# Binder edits against an Arm DNA-binding domain-containing protein

The target is an Arm DNA-binding domain-containing protein from Bacteroidota.

Target sequence, possibly a single domain: MMDTKLSILFYSKTSKQTKDGLTPIYLRITINGERFEQSTQRYVSLKAWSKEGGRAKGNSEEARTINYFLDSLKQKVYDYQQRFCRVCYNYY

Starting minibinder sequence: EEEEEEEEEELEAEDRREYRRAVRMLFRGGRQSPAAQREGMQSLNRLRGRLRRRVRRGGGSRSRIPIRLLLMMIEVYLQLFMEEQE

Modelled complex:
Amino acid sequence: MMDTKLSILFYSKTSKQTKDGLTPIYLRITINGERFEQSTQRYVSLKAWSKEGGRAKGNSEEARTINYFLDSLKQKVYDYQQRFCRVCYNYY
Amino acid sequence: EEEEEEEEEELEAEDRREYRRAVRMLFRGGRQSPAAQREGMQSLNRLRGRLRRRVRRGGGSRSRIPIRLLLMMIEVYLQLFMEEQE
């Protein structure tokens, strides 16, 4: 019905840093001004997180595994948003 | 779209807790607990059915936008992890 403004952001939530210096990676989805946040259950050190890129830095196996998961999740959200809008507007 | 807002707000909070718990099980699943992963999938399926029925009963109220968002995310997670069940 409404125009859907969707944005997706991954960020490290520094306020929840563990004693080991790791921060959880959070998913934030914003739809028409409403925010939805969910922990991805993935952790990264603060130095190993690229705020500008929204991904883990470096070429380690851990970084690649994290980034693959983040990319897969982001892609699924955007793919489904397109289908969700069609369903909402009546193409069935 | 009259005043069931208090009851709906409480249900939304409970639904969000159930959603987060189930998603946590899915994100951690496999290596730690295959049973927890299966339980998370089952929990999301049950929640999806309940939310679909609530949307159908409530019509197109604006108060239903958070429920529709939860439904979208549930579908995303079910699709993502269903392929790994093979």
């Amino acid at each position: 019905m409404m125009d859907t403004k969707l944005s997706i952001l991954f960020y490290s939530k520094t306020s929840k840093q563990t004693k080991d210096g790791l921060t959880p990676i959070y998913l934030r989805i914003t739809i028409n001004g409403e925010r939805f946040e969910q922990s991805t259950q993935r952790y990264v050190s603060l130095k190993a997180w690229s705020k500008e890129g929204g991904r883990a830095k470096g070429n380690s196996e851990e970084a690649r595994t994290i980034n693959y998961f983040l990319d897969s999740l982001k892609q699924k959200v955007y793919d489904y948003q397109q289908r969700f809008c069609r369903v909402c507007y009546n193409y069935y | 779209e009259e005043e069931e807002e208090e009851e709906e707000e409480e249900l939304e909070a409970e639904d969000r807790r159930e959603y987060r718990r189930a998603v946590r099980m899915l994100f951690r699943g496999g290596r730690q607990s295959p049973a927890a992963q299966r339980e998370g999938m089952q929990s999301l399926n049950r929640l999806r059915g309940r939310l679909r029925r609530r949307v159908r009963r409530g019509g197109g109220s604006r108060s239903r936008i958070p429920i529709r968002l939860l439904l979208m995310m549930i579908e995303v997670y079910l699709q993502l992890f269903m392929e790994e069940q093979e």

All structures are predicted, and each binding outcome is computed from their interfaces rather than measured.

## Binder helix 1 and the face of helix 3

Trial 1 changes binder glutamate 9 to leucine. Computationally, this variant binds more favorably than the starting design and becomes the reference, the design that subsequent edits are made on and compared with. Neither side chain at this helix 1 position touches the target steadily, so contacts do not explain the gain.

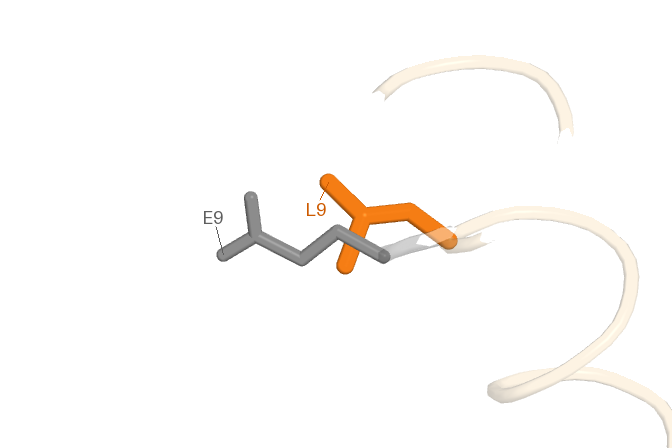
Glutamate 9 to leucine, with the old side chain gray and the new one orange; target residues, blue in close-ups, are too distant to be drawn here. Each close-up shows one of several predicted models, with close polar atoms joined by dashes; the text follows the consensus of the predictions, so the two can differ.

Trial 2 tests methionine 72 to isoleucine, in helix 3. The predicted verdict is a large loss, and the edit is dropped. Binder Met72 rests against target Phe84, whereas the variant cannot be placed reliably on the target. A stiffer, branched side chain may fit poorly among the present neighbors, but there are no dependable new contacts to confirm this.

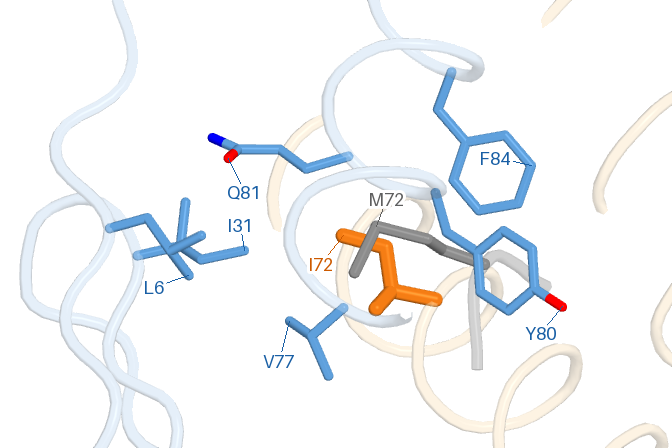
Methionine 72 to isoleucine, with target Val77, Tyr80, Gln81 and Phe84 among the residues drawn.

If glutamine 79 is changed to methionine, as in trial 3, the binder is expected to bind far less strongly, so the reference stands. Binder Gln79 lies against target Tyr80, and with methionine the prediction settles on no clear binding arrangement. This part of helix 3 may need a polar group beside the tyrosine.

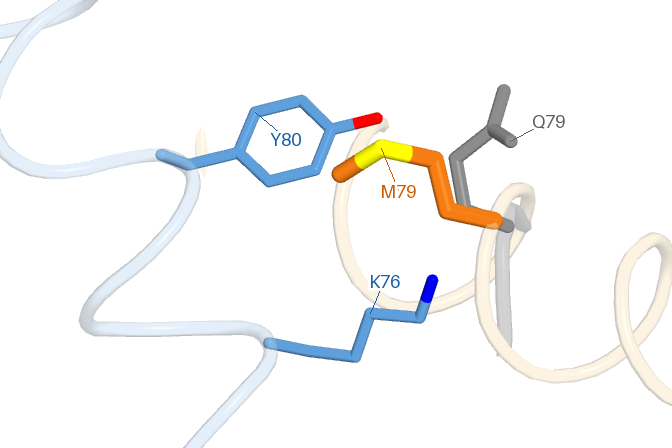
Glutamine 79 to methionine near target Lys76 and Tyr80, with the variant laid onto the earlier design's pose.

Trial 4 combines methionine 72 to isoleucine, tyrosine 77 to methionine and leucine 80 to glutamine. Together they leave the modelled hold on the target much tighter, and all three enter the reference. Binder Ile72 keeps the contact with target Phe84 and adds Val77, Tyr80 and Gln81, a largely hydrophobic helical surface suited to an aliphatic side chain. Binder position 77 moves from target Leu73 to Gln38, and position 80 from target Ser72 and Leu73 to Phe69.

Elsewhere, binder Arg16 gains a hydrogen bond to the backbone of target Arg35, while binder Tyr19 and Ile65 reach target Gln38 and Ile31, respectively. Some packing on target Thr40, Val77 and Cys88 is lost. No single edit can take the credit, but since Ile72 alone is unfavorable, its effect evidently depends on the accompanying changes.

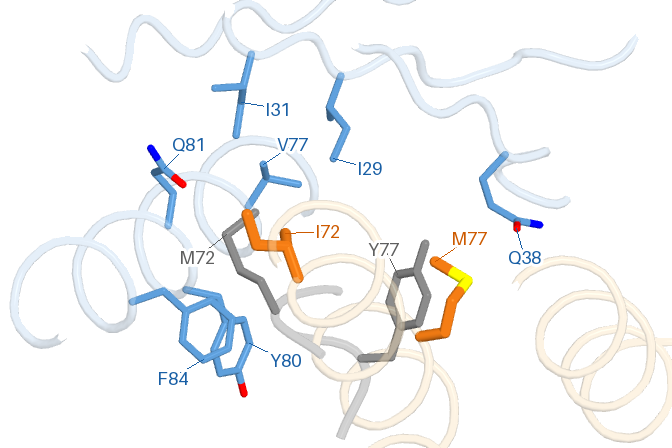
Methionine 72 to isoleucine and tyrosine 77 to methionine, with target residues including Gln38, Val77, Tyr80, Gln81 and Phe84.

## Around target Gln38, Tyr80 and Ile31

In trial 5, valine 23 to glutamine renders the binder much less sticky in the prediction and is not kept. Binder Val23, in helix 1, only grazes target Gln38, and the variant has no reliable placement. So light a contact does not explain the loss, although a nonpolar side chain here may help seat the helix.

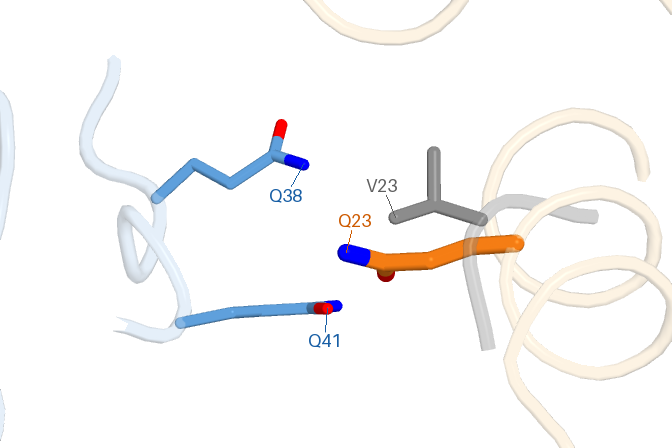
Valine 23 to glutamine beside target Gln38 and Gln41.

Trial 6 changes glutamate 75 to lysine. Computationally, this binder compares very unfavorably with the reference and is set aside. Binder Glu75 lies against target Tyr80, but Lys75 meets target Phe36 in a different binding arrangement. Losing the carboxylate, or reversing its charge, may undermine the original orientation of helix 3.

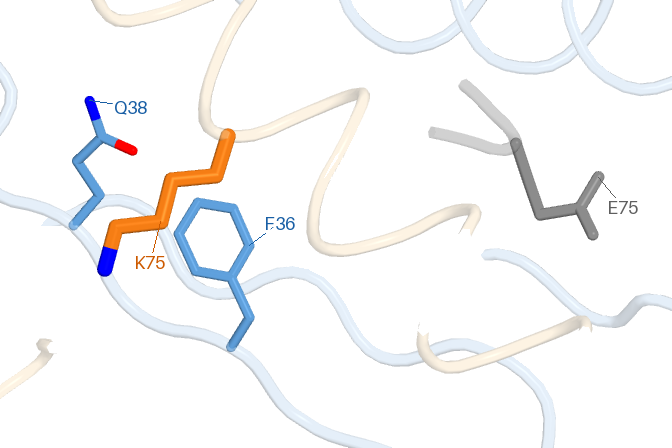
Glutamate 75 to lysine near target Phe36 and Gln38, with the old binder laid onto the new pose.

Trial 7 tests isoleucine 65 to alanine, leucine 69 to isoleucine and glutamine 79 to aspartate. The computed verdict is neutral, and none is carried forward. The smaller Ala65 loses target Ile31, and Ile69 loses target Ile29 and Arg35. Binder Asp79 preserves the hydrogen bond that Gln79 now makes to target Tyr80, consistent with a polar preference there. Binder Arg16 also gains a salt bridge to target Glu34, so gains and losses may cancel.

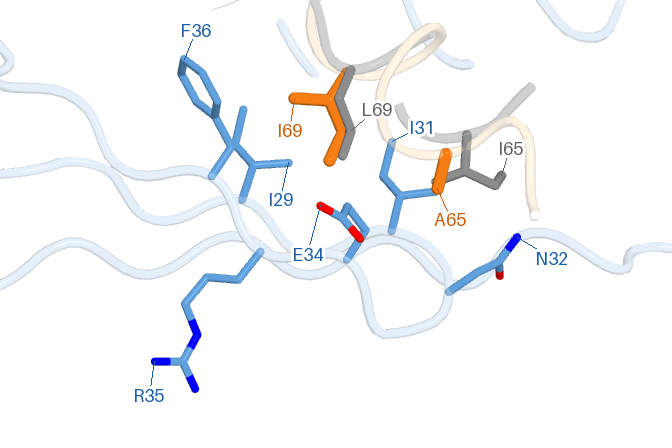
Leucine 69 to isoleucine and isoleucine 65 to alanine, with target Ile29, Ile31, Asn32, Glu34, Arg35 and Phe36.

## Binder helix 2 and the sites at target Gln41 and Lys76

If valine 55 is changed to tyrosine, as in trial 8, the binder is predicted to bind more strongly, and this variant becomes the reference. Binder Val55, in helix 2, has no lasting contact with the target, whereas Tyr55 reaches target Phe84, Cys88 and Tyr89. The large ring probably spans a gap that valine cannot, covering an aromatic and sulfur-containing patch. This appears to outweigh the lost contact between binder Ile72 and target Phe84.

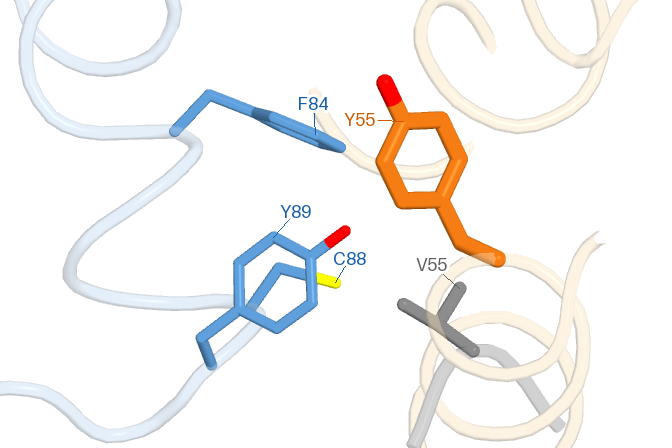
Valine 55 to tyrosine with target Phe84, Cys88 and Tyr89.

In trial 9, phenylalanine 27 to tyrosine leaves the predicted hold about as it was, and the reference keeps Phe27. Both rings lie against Gln41 in a target loop, and the added hydroxyl finds no hydrogen bond on the target. Binder Ile72 picks up target Ile29 and Tyr80, while binder Glu12 approaches the like-charged target Glu34, possibly offsetting that packing.

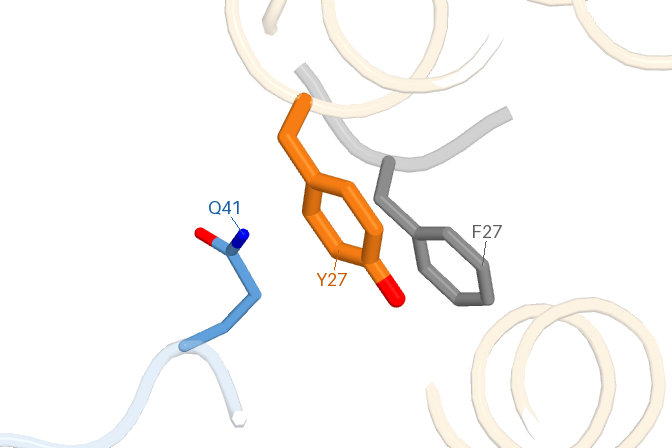
Phenylalanine 27 to tyrosine beside target Gln41.

In trial 10, glutamate 83 to tryptophan makes the modelled binder far less sticky and is rejected. Binder Glu83 forms a salt bridge with target Lys76, which the uncharged tryptophan gives up to lie against target Phe69. Binder Val76 also loses target Lys76 and Val77, and binder Gln80 loses its hydrogen bond to that lysine. The new aromatic contact seems a poor substitute for the charge pair and the packing around it.

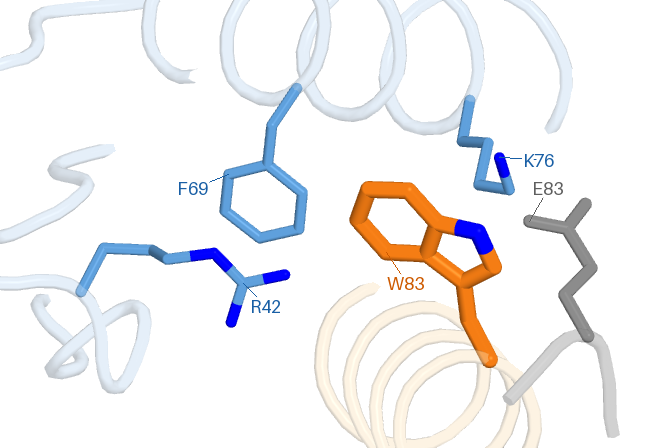
Glutamate 83 to tryptophan with target Arg42, Phe69 and Lys76.

## The target's strands and adjoining loops

Trial 11 changes tyrosine 19 to phenylalanine. Computationally, the variant binds comparably to the reference, which stays unchanged. Either ring rests on target Phe36 and Gln38, but only tyrosine can form the hydrogen bond to Gln38. The ring thus appears to matter more than the hydroxyl, although added packing by binder Ile72 could mask a small cost.

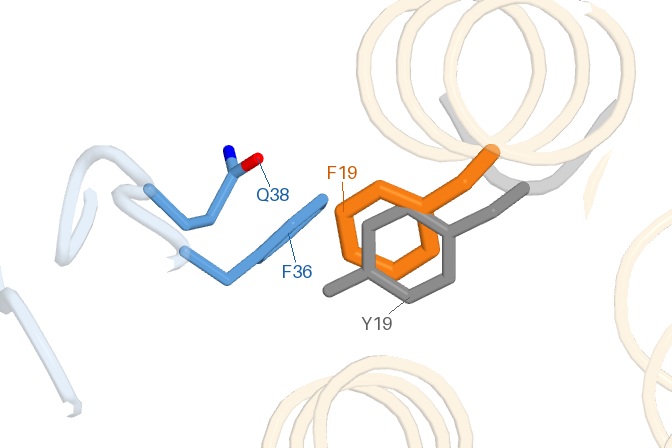
Tyrosine 19 to phenylalanine beside target Phe36 and Gln38.

Trial 12 tests arginine 16 to glutamine, phenylalanine 27 to tyrosine and methionine 73 to phenylalanine. The predicted verdict is a large loss, and the set is discarded. In the reference, binder Arg16 holds the backbone of target Arg35 and lies on Phe36, while binder Met73 fits among target Leu27, Ile29, Phe36 and Gln38.

The variant shifts toward the target's helical surface. Binder Gln16 meets target Arg83 and Phe84, Tyr27 leaves target Gln41 for Arg86, and Phe73 meets target Ile31, Tyr80 and Gln81. Since Tyr27 alone is neutral, suspicion falls on losing the arginine or replacing flexible methionine with a rigid ring, but the trial cannot separate these effects.

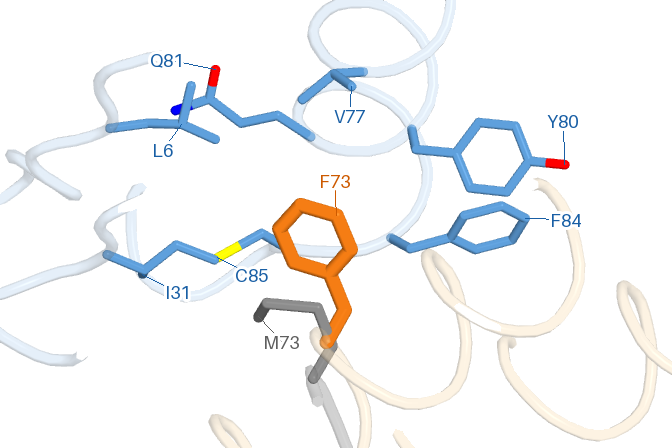
Methionine 73 to phenylalanine near target residues including Ile31, Tyr80 and Gln81, with the old binder laid onto the new pose.

If isoleucine 65 is changed to histidine, as in trial 13, the binder is expected to bind about as strongly, and the edit is not adopted. Binder His65 retains the contacts with target Ile31 and Glu34 and adds a hydrogen bond to the loop residue Asn32. Such a bond may bring little because it replaces bonds to water.

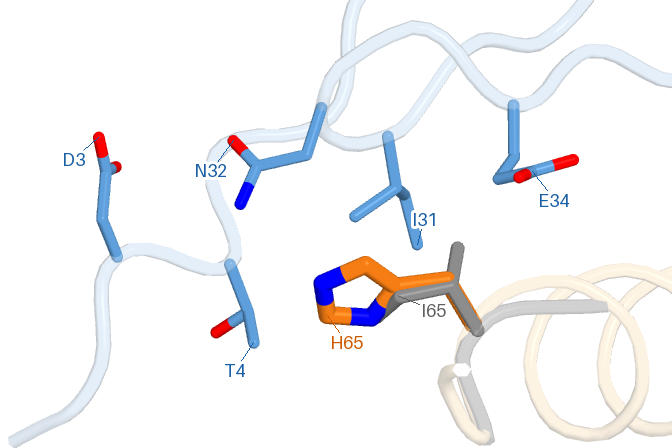
Isoleucine 65 to histidine with target Asp3, Thr4, Ile31, Asn32 and Glu34.

## The target's helical surface and Gln41 loop

In trial 14, glutamate 75 to tyrosine leaves the computed hold much looser, so Glu75 stays. The binder adopts a different arrangement, with position 75 exchanging target Tyr80 for Phe36 and Gln38. Both lysine and tyrosine displace the binder, suggesting that the glutamate itself helps set the orientation, though its contact with Tyr80 does not reveal how.

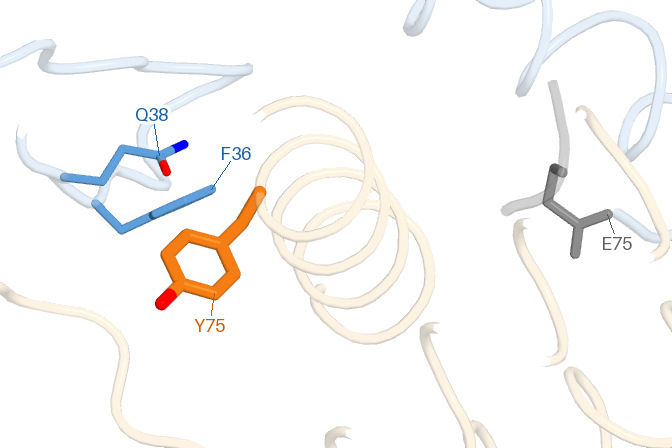
Glutamate 75 to tyrosine near target Phe36 and Gln38, with the old binder laid onto the new pose.

In trial 15, phenylalanine 27 to leucine renders the binder far less sticky in the model and is dropped. Leucine still touches target Gln41, while binder Met77 loses target Gln38 and binder Ile72 regains target Phe84. These modest changes do not account for so large a loss. Because tyrosine alone is tolerated, a flat aromatic ring may be what this position needs.

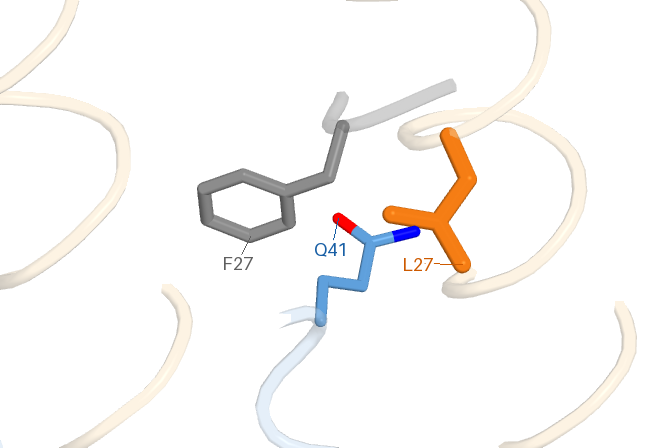
Phenylalanine 27 to leucine beside target Gln41.

Trial 16 combines valine 23 to isoleucine, phenylalanine 27 to tyrosine and arginine 52 to methionine. Computationally, this binder is on a par with the reference, which is retained. Binder Ile23 brushes target Gln41 as well as Gln38, Tyr27 stays on Gln41, and Met52 adds target Val87 to the existing Cys88 contact. Binder Gln79 loses its hydrogen bond to target Tyr80, perhaps balancing the added nonpolar packing.

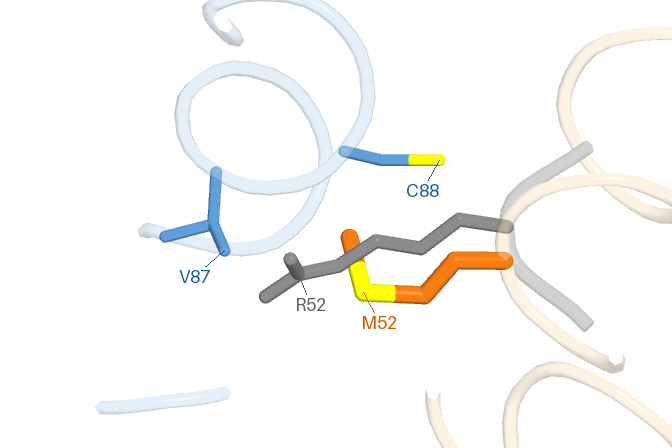
Arginine 52 to methionine beside target Val87 and Cys88.

## The whole interface

The best design is the reference from trial 8, which is predicted to bind far better than the start. It carries glutamate 9 to leucine, valine 55 to tyrosine, methionine 72 to isoleucine, tyrosine 77 to methionine and leucine 80 to glutamine.

Final sequence: EEEEEEEELELEAEDRREYRRAVRMLFRGGRQSPAAQREGMQSLNRLRGRLRRRYRRGGGSRSRIPIRLLLIMIEVMLQQFMEEQE

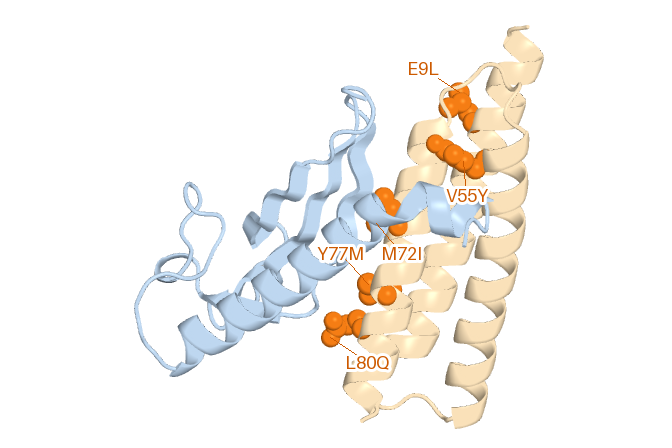
The final complex, with the target pale blue, the binder pale orange and side chains that differ from the start as orange spheres.

The predictions favor a binder whose helix 3 lays aliphatic side chains (Leu69, Ile72, Met73, Val76 and Met77) across the target's strands and helical surface, with Ile72 favored only in the company of Met77 and Gln80. From helix 2, Tyr55 extends the interface over target Phe84, Cys88 and Tyr89. In helix 1, Arg16 contacts the target backbone, positions 19 and 27 accept phenylalanine or tyrosine, and position 23 appears to suit a branched nonpolar residue. Favored polar residues are Glu83 opposite target Lys76, along with Glu75 and a hydrogen-bonding residue at 79 beside target Tyr80. Binder position 65 is comparatively tolerant.

The predictions disfavor glutamine at binder position 23, leucine at 27, lysine or tyrosine at 75, methionine at 79 and tryptophan at 83, as well as the combination of Gln16, Tyr27 and Phe73. Added aromatic bulk is favored where it reaches a hydrophobic patch from a position previously out of contact, and disfavored where it replaces an interface glutamate.